The starting design was an 86-residue helical minibinder set against the Coenzyme Q-binding protein COQ10 START domain-containing protein from Bacteria candidate phyla.

Target sequence: MARRLFTSLPLGLEVEASELMSMPSLDRTPRRPRATLALISMAFGLAAASGAASLGLSADQQHRLAAGEVVVLDTLPPGASKSSGGGTAVGLVRAAPERVWPVLVDYRGHARYYPRVVSAELVEADAQHALVRYVVGVGPFSFGFHMIKYPNPVRRRIEWHLDANHANNFFRENTGYWQVDPAESGSLVTYAMAVRTILPGFVTLGAERESLVDTIKRLRKLVED

Starting binder: MFERLKKLSRKEMIKQLRKMLRMLEEDGNPAFPNLIDYIRKVLENADDDDDDEEFRMKFIIVFIFLDIHAGDFLRRILRALEDDEE

The two are predicted to dock like this:
């Protein structure tokens, strides 16, 4: 017989550490914004200060964020291998969290702002998990892989990792998260990723951090009008 | 074009790697030495026991490098490979 699965969770503390309970189961050619980018930079100054302090940004980084820069940190997402490439990018977006969040969980639409993503198919989903099949294009070649997404609409956070049940021949690790926080004139958006691939290090040099920045800039362009 | 690159035999991939190596050496771009050394090593080991899929991945990595770091040169490479198909 099905039992009541509802539980009251303690807010904030060990919840993330205790989510380890077994769950089977079952979410690139942008145009350059010209005058709009300058206006967005000026509008976001005050909001960045409070969110940026919680991320551990230096005062210089907070000033750059407030000026509209996407700031990149070396911090990898939780649980990432130390040998992974990637990091964390933070940017202000002049759209409310209610406008940003639906775009992030529209997994079929991810090709609109993830660099090199050719397609994204939602394979299955329920309230806690989505299995998404991505195809990325690199030059004349493409690679398919599957990702398990864990959306939390209350926190406006999406975590993911590579689906071990589907073989692929490109990624050895792919994990990360999006976080959307309110800010004075819109949202503070955090995007973290950690990847390991078959590529030699000289091939990927700098490309992961450029991808972090580019993704936030494309998201910004997509949700701001 | 990418359909044809996915279908190349090992012998055909070796031929294309030699052509690409020559083009890279003739260009003289200071960004290419690591790729040139990589291709030379791939060609030196082309008869090793690795399977054809592992060799194909090494071939693909050359195009990935060019796509990331030298997109204009990648277009030249792809055009040159297309001309071989008479």
């Amino acid at each position: 017989m099905a039992r009541r699965l509802f539980t009251s969770l303690p807010l904030g503390l060990e919840v993330e550490a205790s989510e380890l309970m077994s769950m089977p189961s079952l979410d690139r050619t942008p145009r350059r914004p010209r005058a709009t980018l300058a206006l967005i930079s000026m509008a976001f100054g005050l909001a960045a200060a409070s969110g940026a302090a919680s991320l551990g940004l230096s005062a210089d980084q907070q000033h750059r964020l407030a000026a509209g820069e996407v700031v990149v940190l070396d911090t990898l997402p939780p649980g990432a291998s130390k040998s992974s490439g990637g990091g964390t990018a933070v940017g202000l977006v002049r759209a409310a969290p209610e406008r940003v969040w639906p775009v992030l969980v529209d997994y079929r639409g991810h090709a609109r702002y993830y660099p090199r993503v050719v397609s994204a198919e939602l394979v299955e989903a329920d309230a806690q998990h989505a299995l998404v099949r991505y195809v990325v294009g690199v030059g004349p070649f493409s690679f398919g892989f599957h990702m398990i997404k864990y959306p939390n609409p209350v926190r406006r956070r999406i975590e993911w990792h590579l689906d071990a049940n589907h073989a692929n021949n490109f990624f050895r690790e792919n994990t990360g998260y999006w976080q959307v926080d309110p800010a004075e004139s819109g949202s503070l958006v955090t995007y973290a990723m950690a990847v390991r691939t078959i590529l030699p290090g000289f091939v990927t040099l700098g490309a992961e951090r450029e991808s972090l920045v580019d993704t936030i800039k494309r998201l910004r362009k997509l949700v701001e009008d | 074009m990418f359909e044809r690159l996915k279908k190349l035999s090992r012998k055909e991939m070796i031929k294309q790697l030699r052509k690409m190596l020559r083009m890279l050496e003739e260009d003289g771009n200071p960004a290419f030495p690591n790729l040139i050394d990589y291709i030379r090593k791939v060609l030196e080991n082309a008869d090793d026991d690795d399977d054809d899929e592992e060799f194909r991945m090494k071939f693909i990595i050359v195009f990935i490098f060019l796509d990331i770091h030298a997109g204009d040169f990648l277009r030249r490479i792809l055009r040159a490979l297309e001309d071989d198909e008479e």

All structures and outcomes here were predicted computationally, and none was tested by experiment.

The binder's fourth helix lay across two largely hydrophobic stretches of the target, V138 to F143 and I198 to V203. Helix 1 flanked it at target P140 and F141, and helix 3 at target F202. Binder D67 added a salt bridge to target R116. Each candidate below carried swaps in the best binder up to that point, called the reference.

## Candidate 1: L35→Q

L35, in helix 3, only grazed target F202. With L35→Q, predicted affinity fell relative to the starting design. The glutamine found no lasting contact, the binder shifted, and its N34 left target F202. The leucine may have helped hold helix 3 in place.

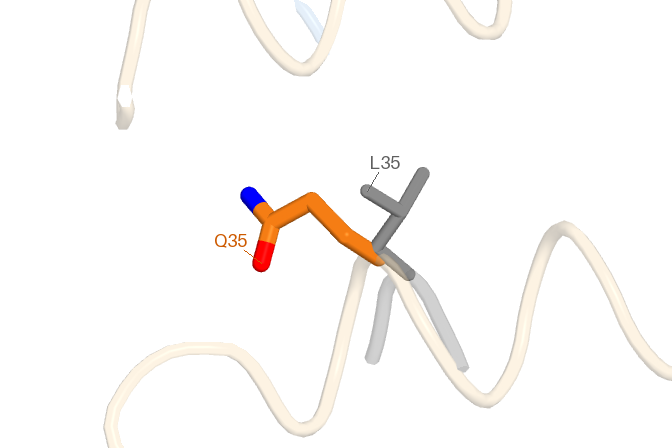
L35→Q, old side chain gray and new orange, with no target residue (otherwise blue) near enough to draw. The close-ups each come from a single predicted structure, whose polar contacts are dashed; the text goes by what most predictions agree on, which may be fewer bonds.

## Candidate 2: L35→N, L74→M, L78→Q

L35 brushed target F202. In helix 5, L74 brushed target G139 and L78 had no steady partner. The reference was predicted to be by far the better binder. The candidate could not be placed reliably on the target. Trading two leucines for polar residues may have loosened the helical bundle, though no swap was isolated.

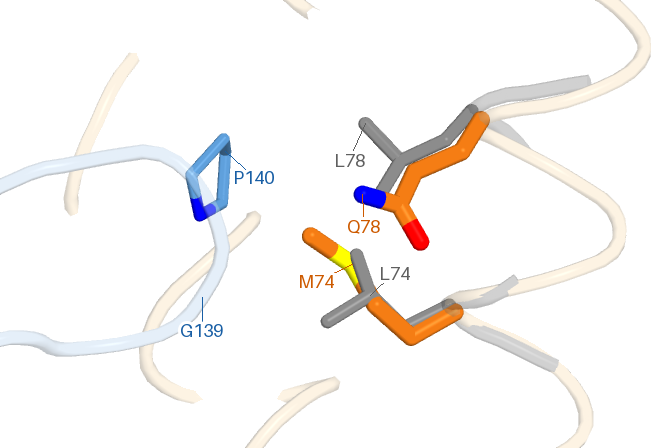
L74→M and L78→Q, overlaid on the earlier pose near target G139 and P140.

## Candidate 3: F63→V

F63, in helix 4, rested against target P140 and F141. Built from the reference, the valine candidate was the weaker binder in the prediction. Valine still reached both residues, but binder L5 lost target F141 and the D67 salt bridge broke. The large ring probably supported the surrounding interface.

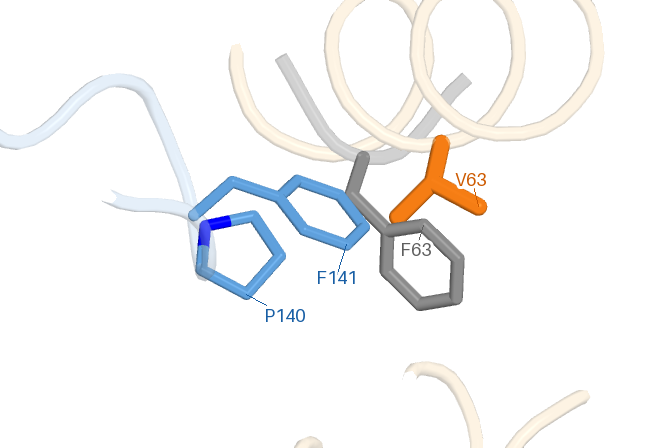
F63→V beside target P140 and F141.

## Candidate 4: I60→L

I60, also in helix 4, leaned on target F141. With leucine there, computed affinity stayed about level, and the reference was retained. Leucine kept that contact, while a shifted pose gained some neighboring contacts and lost others. Either aliphatic shape seemed acceptable here.

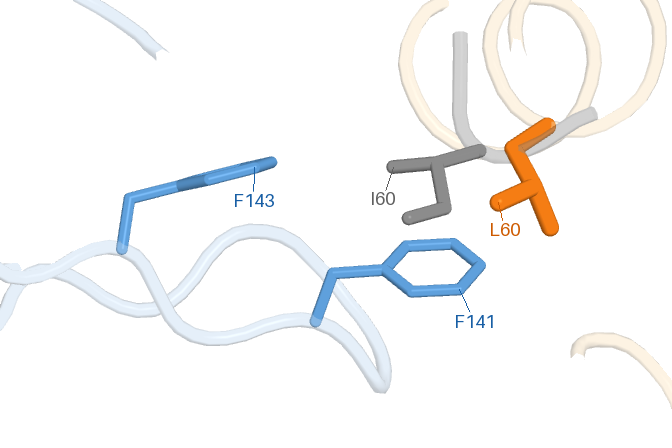
I60→L beside target F141 and F143.

## Candidate 5: F2→E, R56→Y

F2, in helix 1, touched target P140, while R56, in helix 4, had no steady partner. Of the two designs, the better predicted binder was the candidate, which became the reference. E2 lay against target F141 and hydrogen-bonded to the backbone of target S142, while binder M1 took over at P140. Y56 just skimmed F141. The hydrogen bond, impossible for a phenylalanine side chain, was a plausible contributor, but the swaps were not separated.

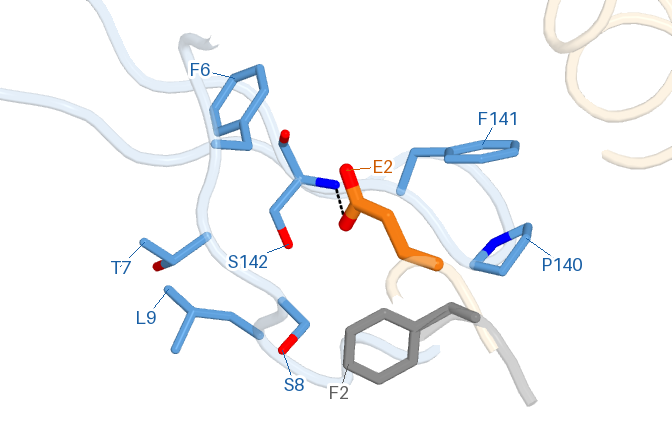
F2→E with target P140, F141, S142 and F6 to L9.

## Candidate 6: E2→T, L35→F, E53→K

E2 held target F141 and S142, L35 now rested on target F202, and E53 in helix 4 had no stable contact. The resulting candidate was modelled as a much weaker binder. The pose moved and both T2 and M1 lost the target, while F35 kept F202 and K53 grazed target N169. Release of the binder's N-terminus may have contributed.

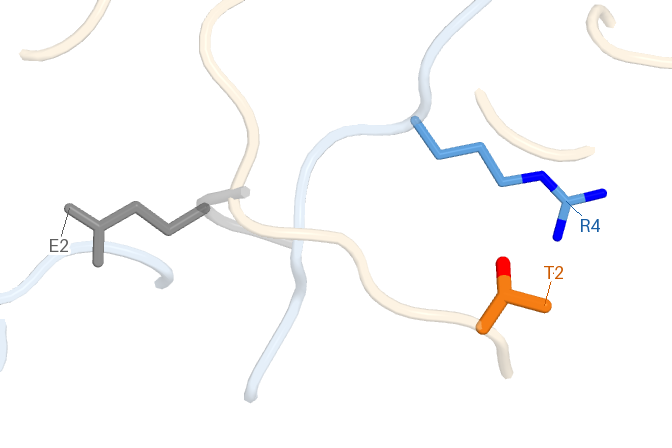
E2→T near target R4.

## Candidate 7: I64→S

I64, in helix 4, spanned both hydrophobic stretches, touching target V138, F143 and L199. With serine, predicted affinity fell sharply. Of those partners only L199 remained, and the binder shifted. A small polar side chain presumably could not fill this greasy junction.

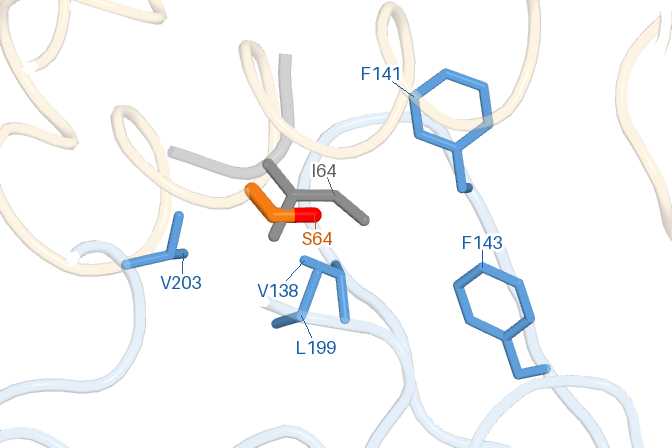
I64→S among target V138, F141, F143, L199 and V203.

## Candidate 8: K6→R

K6, in helix 1, made no steady target contact in the reference. The arginine candidate was expected to bind better, and it became the new reference. Arginine kept the positive charge and also lacked a lasting partner, so the contacts did not explain the gain.

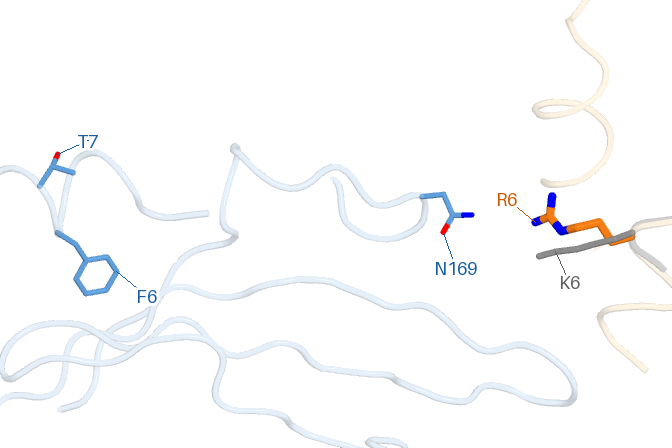
K6→R with target F6, T7 and N169.

## Candidate 9: F63→I

F63 now lay against target F141 alone. The isoleucine candidate came out as a far weaker predicted binder. Its side chain touched both P140 and F141, so reaching more residues was no guarantee of improvement. Isoleucine, branched like valine, probably could not reproduce the flat ring's fit against F141.

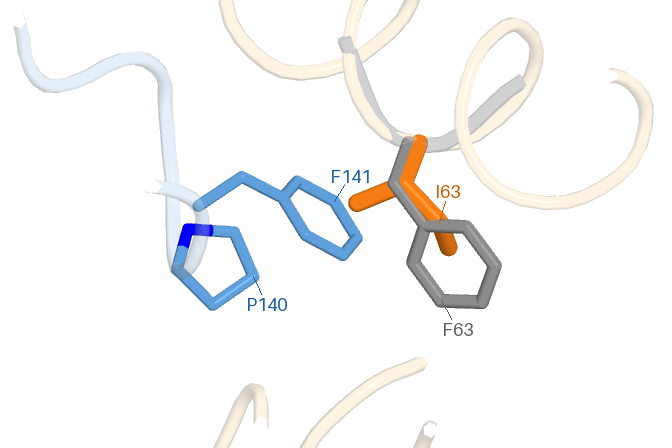
F63→I beside target P140 and F141.

## Candidate 10: N34→A

N34, in helix 3, sat against target F202. With alanine, modelled affinity was essentially unchanged, and the swap was not kept. The methyl group still met F202, suggesting that the amide added little.

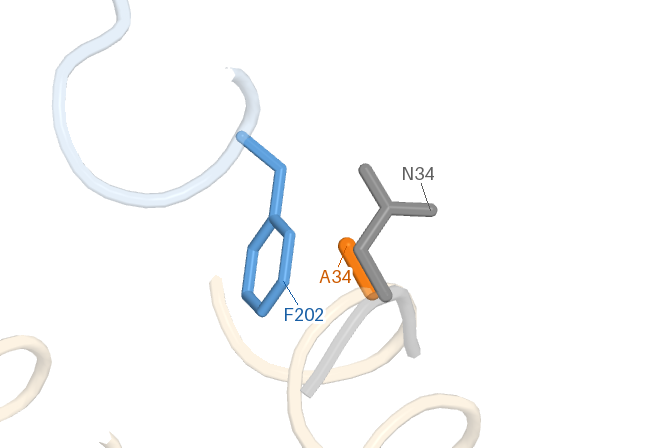
N34→A beside target F202.

## Candidate 11: E2→D, Y38→W

E2 engaged target F141 and S142, and Y38 in helix 3 met target F202. Of the pair, the reference was the better computed binder. D2 kept F141 but lost the hydrogen bond, while W38 reached target P200 as well as F202. Aspartate may have been too short, although the bulkier tryptophan could also have been responsible.

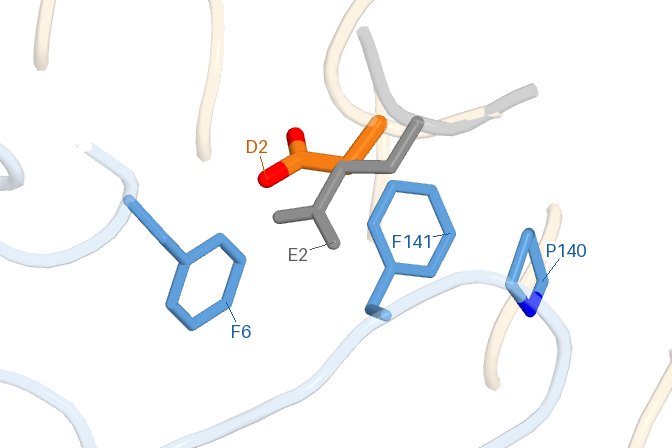
E2→D with target F6, P140 and F141.

## Candidate 12: F65→L

F65, in helix 4, pressed against target F202 and V203. The leucine candidate was predicted to bind far more weakly than the reference. Leucine kept both partners and added target P200, but the pose shifted. Binder H69 lost its hydrogen bond to the V203 backbone, L35 left F202, and D67 left target V138. The ring apparently helped set how the binder was seated.

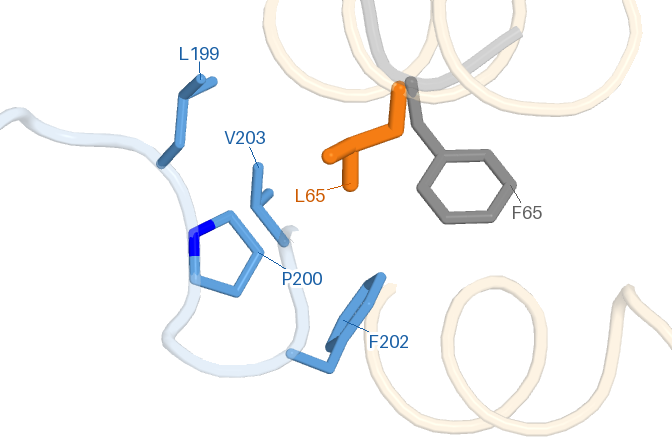
F65→L among target L199, P200, F202 and V203.

## Candidate 13: E2→F, I60→L, F63→Y

All three old residues touched target F141, with E2 also bonded to target S142 and I60 reaching target F143. Predicted affinity dropped steeply. F2 returned to target P140 without the hydrogen bond, and L60 and Y63 touched only F141. Since I60→L had earlier been neutral, the lost bond or the added hydroxyl seemed likelier causes.

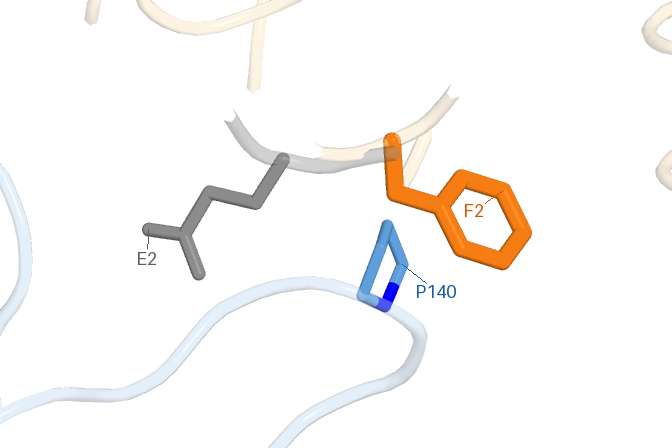
E2→F beside target P140.

## Candidate 14: I39→T

I39, in helix 3, had no persistent contact with the target. Neither design was clearly the better predicted binder, so the reference stood. Threonine likewise stayed off the interface, which probably explained the tolerance.

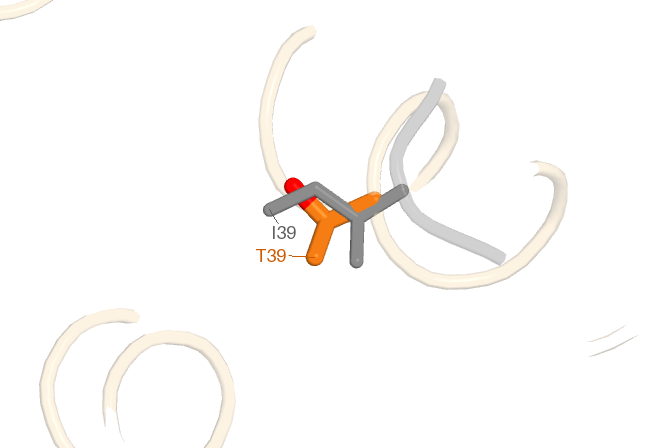
I39→T, with no target residue close enough to show.

## Candidate 15: R4→Y, R79→K, E85→R

R4 lay in helix 1 and R79 and E85 in helix 5, none steadily touching the target. The candidate was the stronger binder by prediction and replaced the reference. The new side chains also stayed clear, though binder L78 gained target P140 and I64 lost target F141. Any benefit was presumably indirect and could not be assigned to one swap.

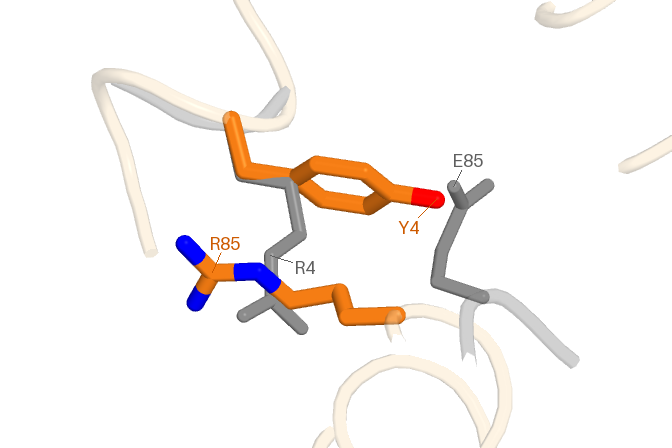
R4→Y and E85→R, with no target residue within drawing range.

## Candidate 16: N34→D, F63→I

N34 touched target F202, and F63 touched target F141. With both swapped, computed affinity fell a long way. Both contacts persisted, I63 added target P140, and binder E53 hydrogen-bonded to target N169, but D67 lost target V138 and L78 lost P140. F63→I had been very costly alone and could have accounted for the drop, leaving the aspartate's role unknown.

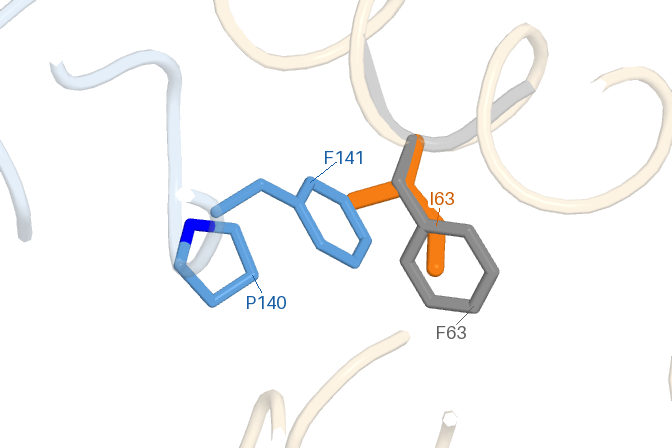
F63→I with target P140 and F141.

## Candidate 17: F63→V

The F63 ring, still against target F141, was swapped for valine in the current reference. The reference was much the better predicted binder, by a wider margin than in candidate 3. Valine met target P140 and F141, while binder L35 and L78 lost their target contacts. Again, a small branched side chain seemed a poor substitute for the ring.

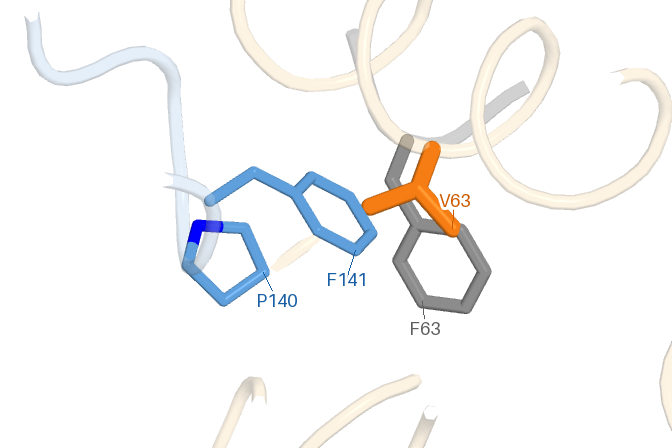
F63→V with target P140 and F141.

## The resulting design and what the target favored

The best design was candidate 15, which carried F2→E, R4→Y, K6→R, R56→Y, R79→K and E85→R. It was predicted to bind far better than the start, with a confidently modelled interface.

Final binder: MEEYLRKLSRKEMIKQLRKMLRMLEEDGNPAFPNLIDYIRKVLENADDDDDDEEFYMKFIIVFIFLDIHAGDFLRRILKALEDDRE

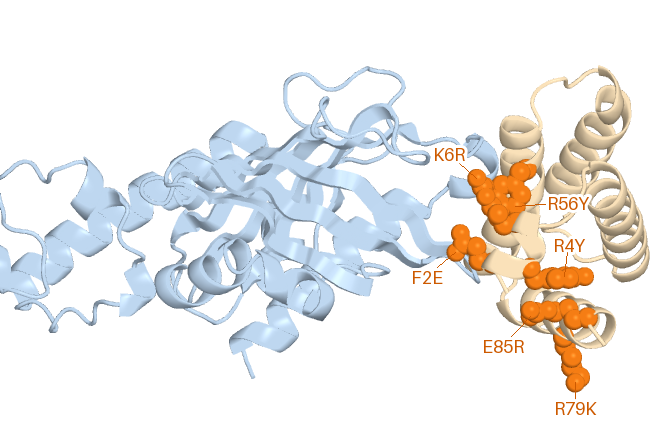
The final complex, with the target pale blue, the binder pale orange and side chains changed from the start as orange spheres.

The predictions favored a hydrophobic face on binder helix 4: phenylalanine at 63 against target F141, a bulky aliphatic residue at 64 among target V138, F143 and L199, and phenylalanine at 65 against target F202 and V203. Position 60 accepted isoleucine or leucine. Binder M57 and I61 extended this face, and D67 and H69 supplied polar anchors, though none of these four was varied.

At the edges, the predictions favored leucine at binder position 35 near target F202, while 34 tolerated alanine. They also favored designs with glutamate at 2, which reached the target's S142 backbone, although that position was never changed alone. The clearest swaps to avoid were aliphatic replacements for the rings at 63 and 65, even when these touched more target residues, and polar replacements at 35 and 64.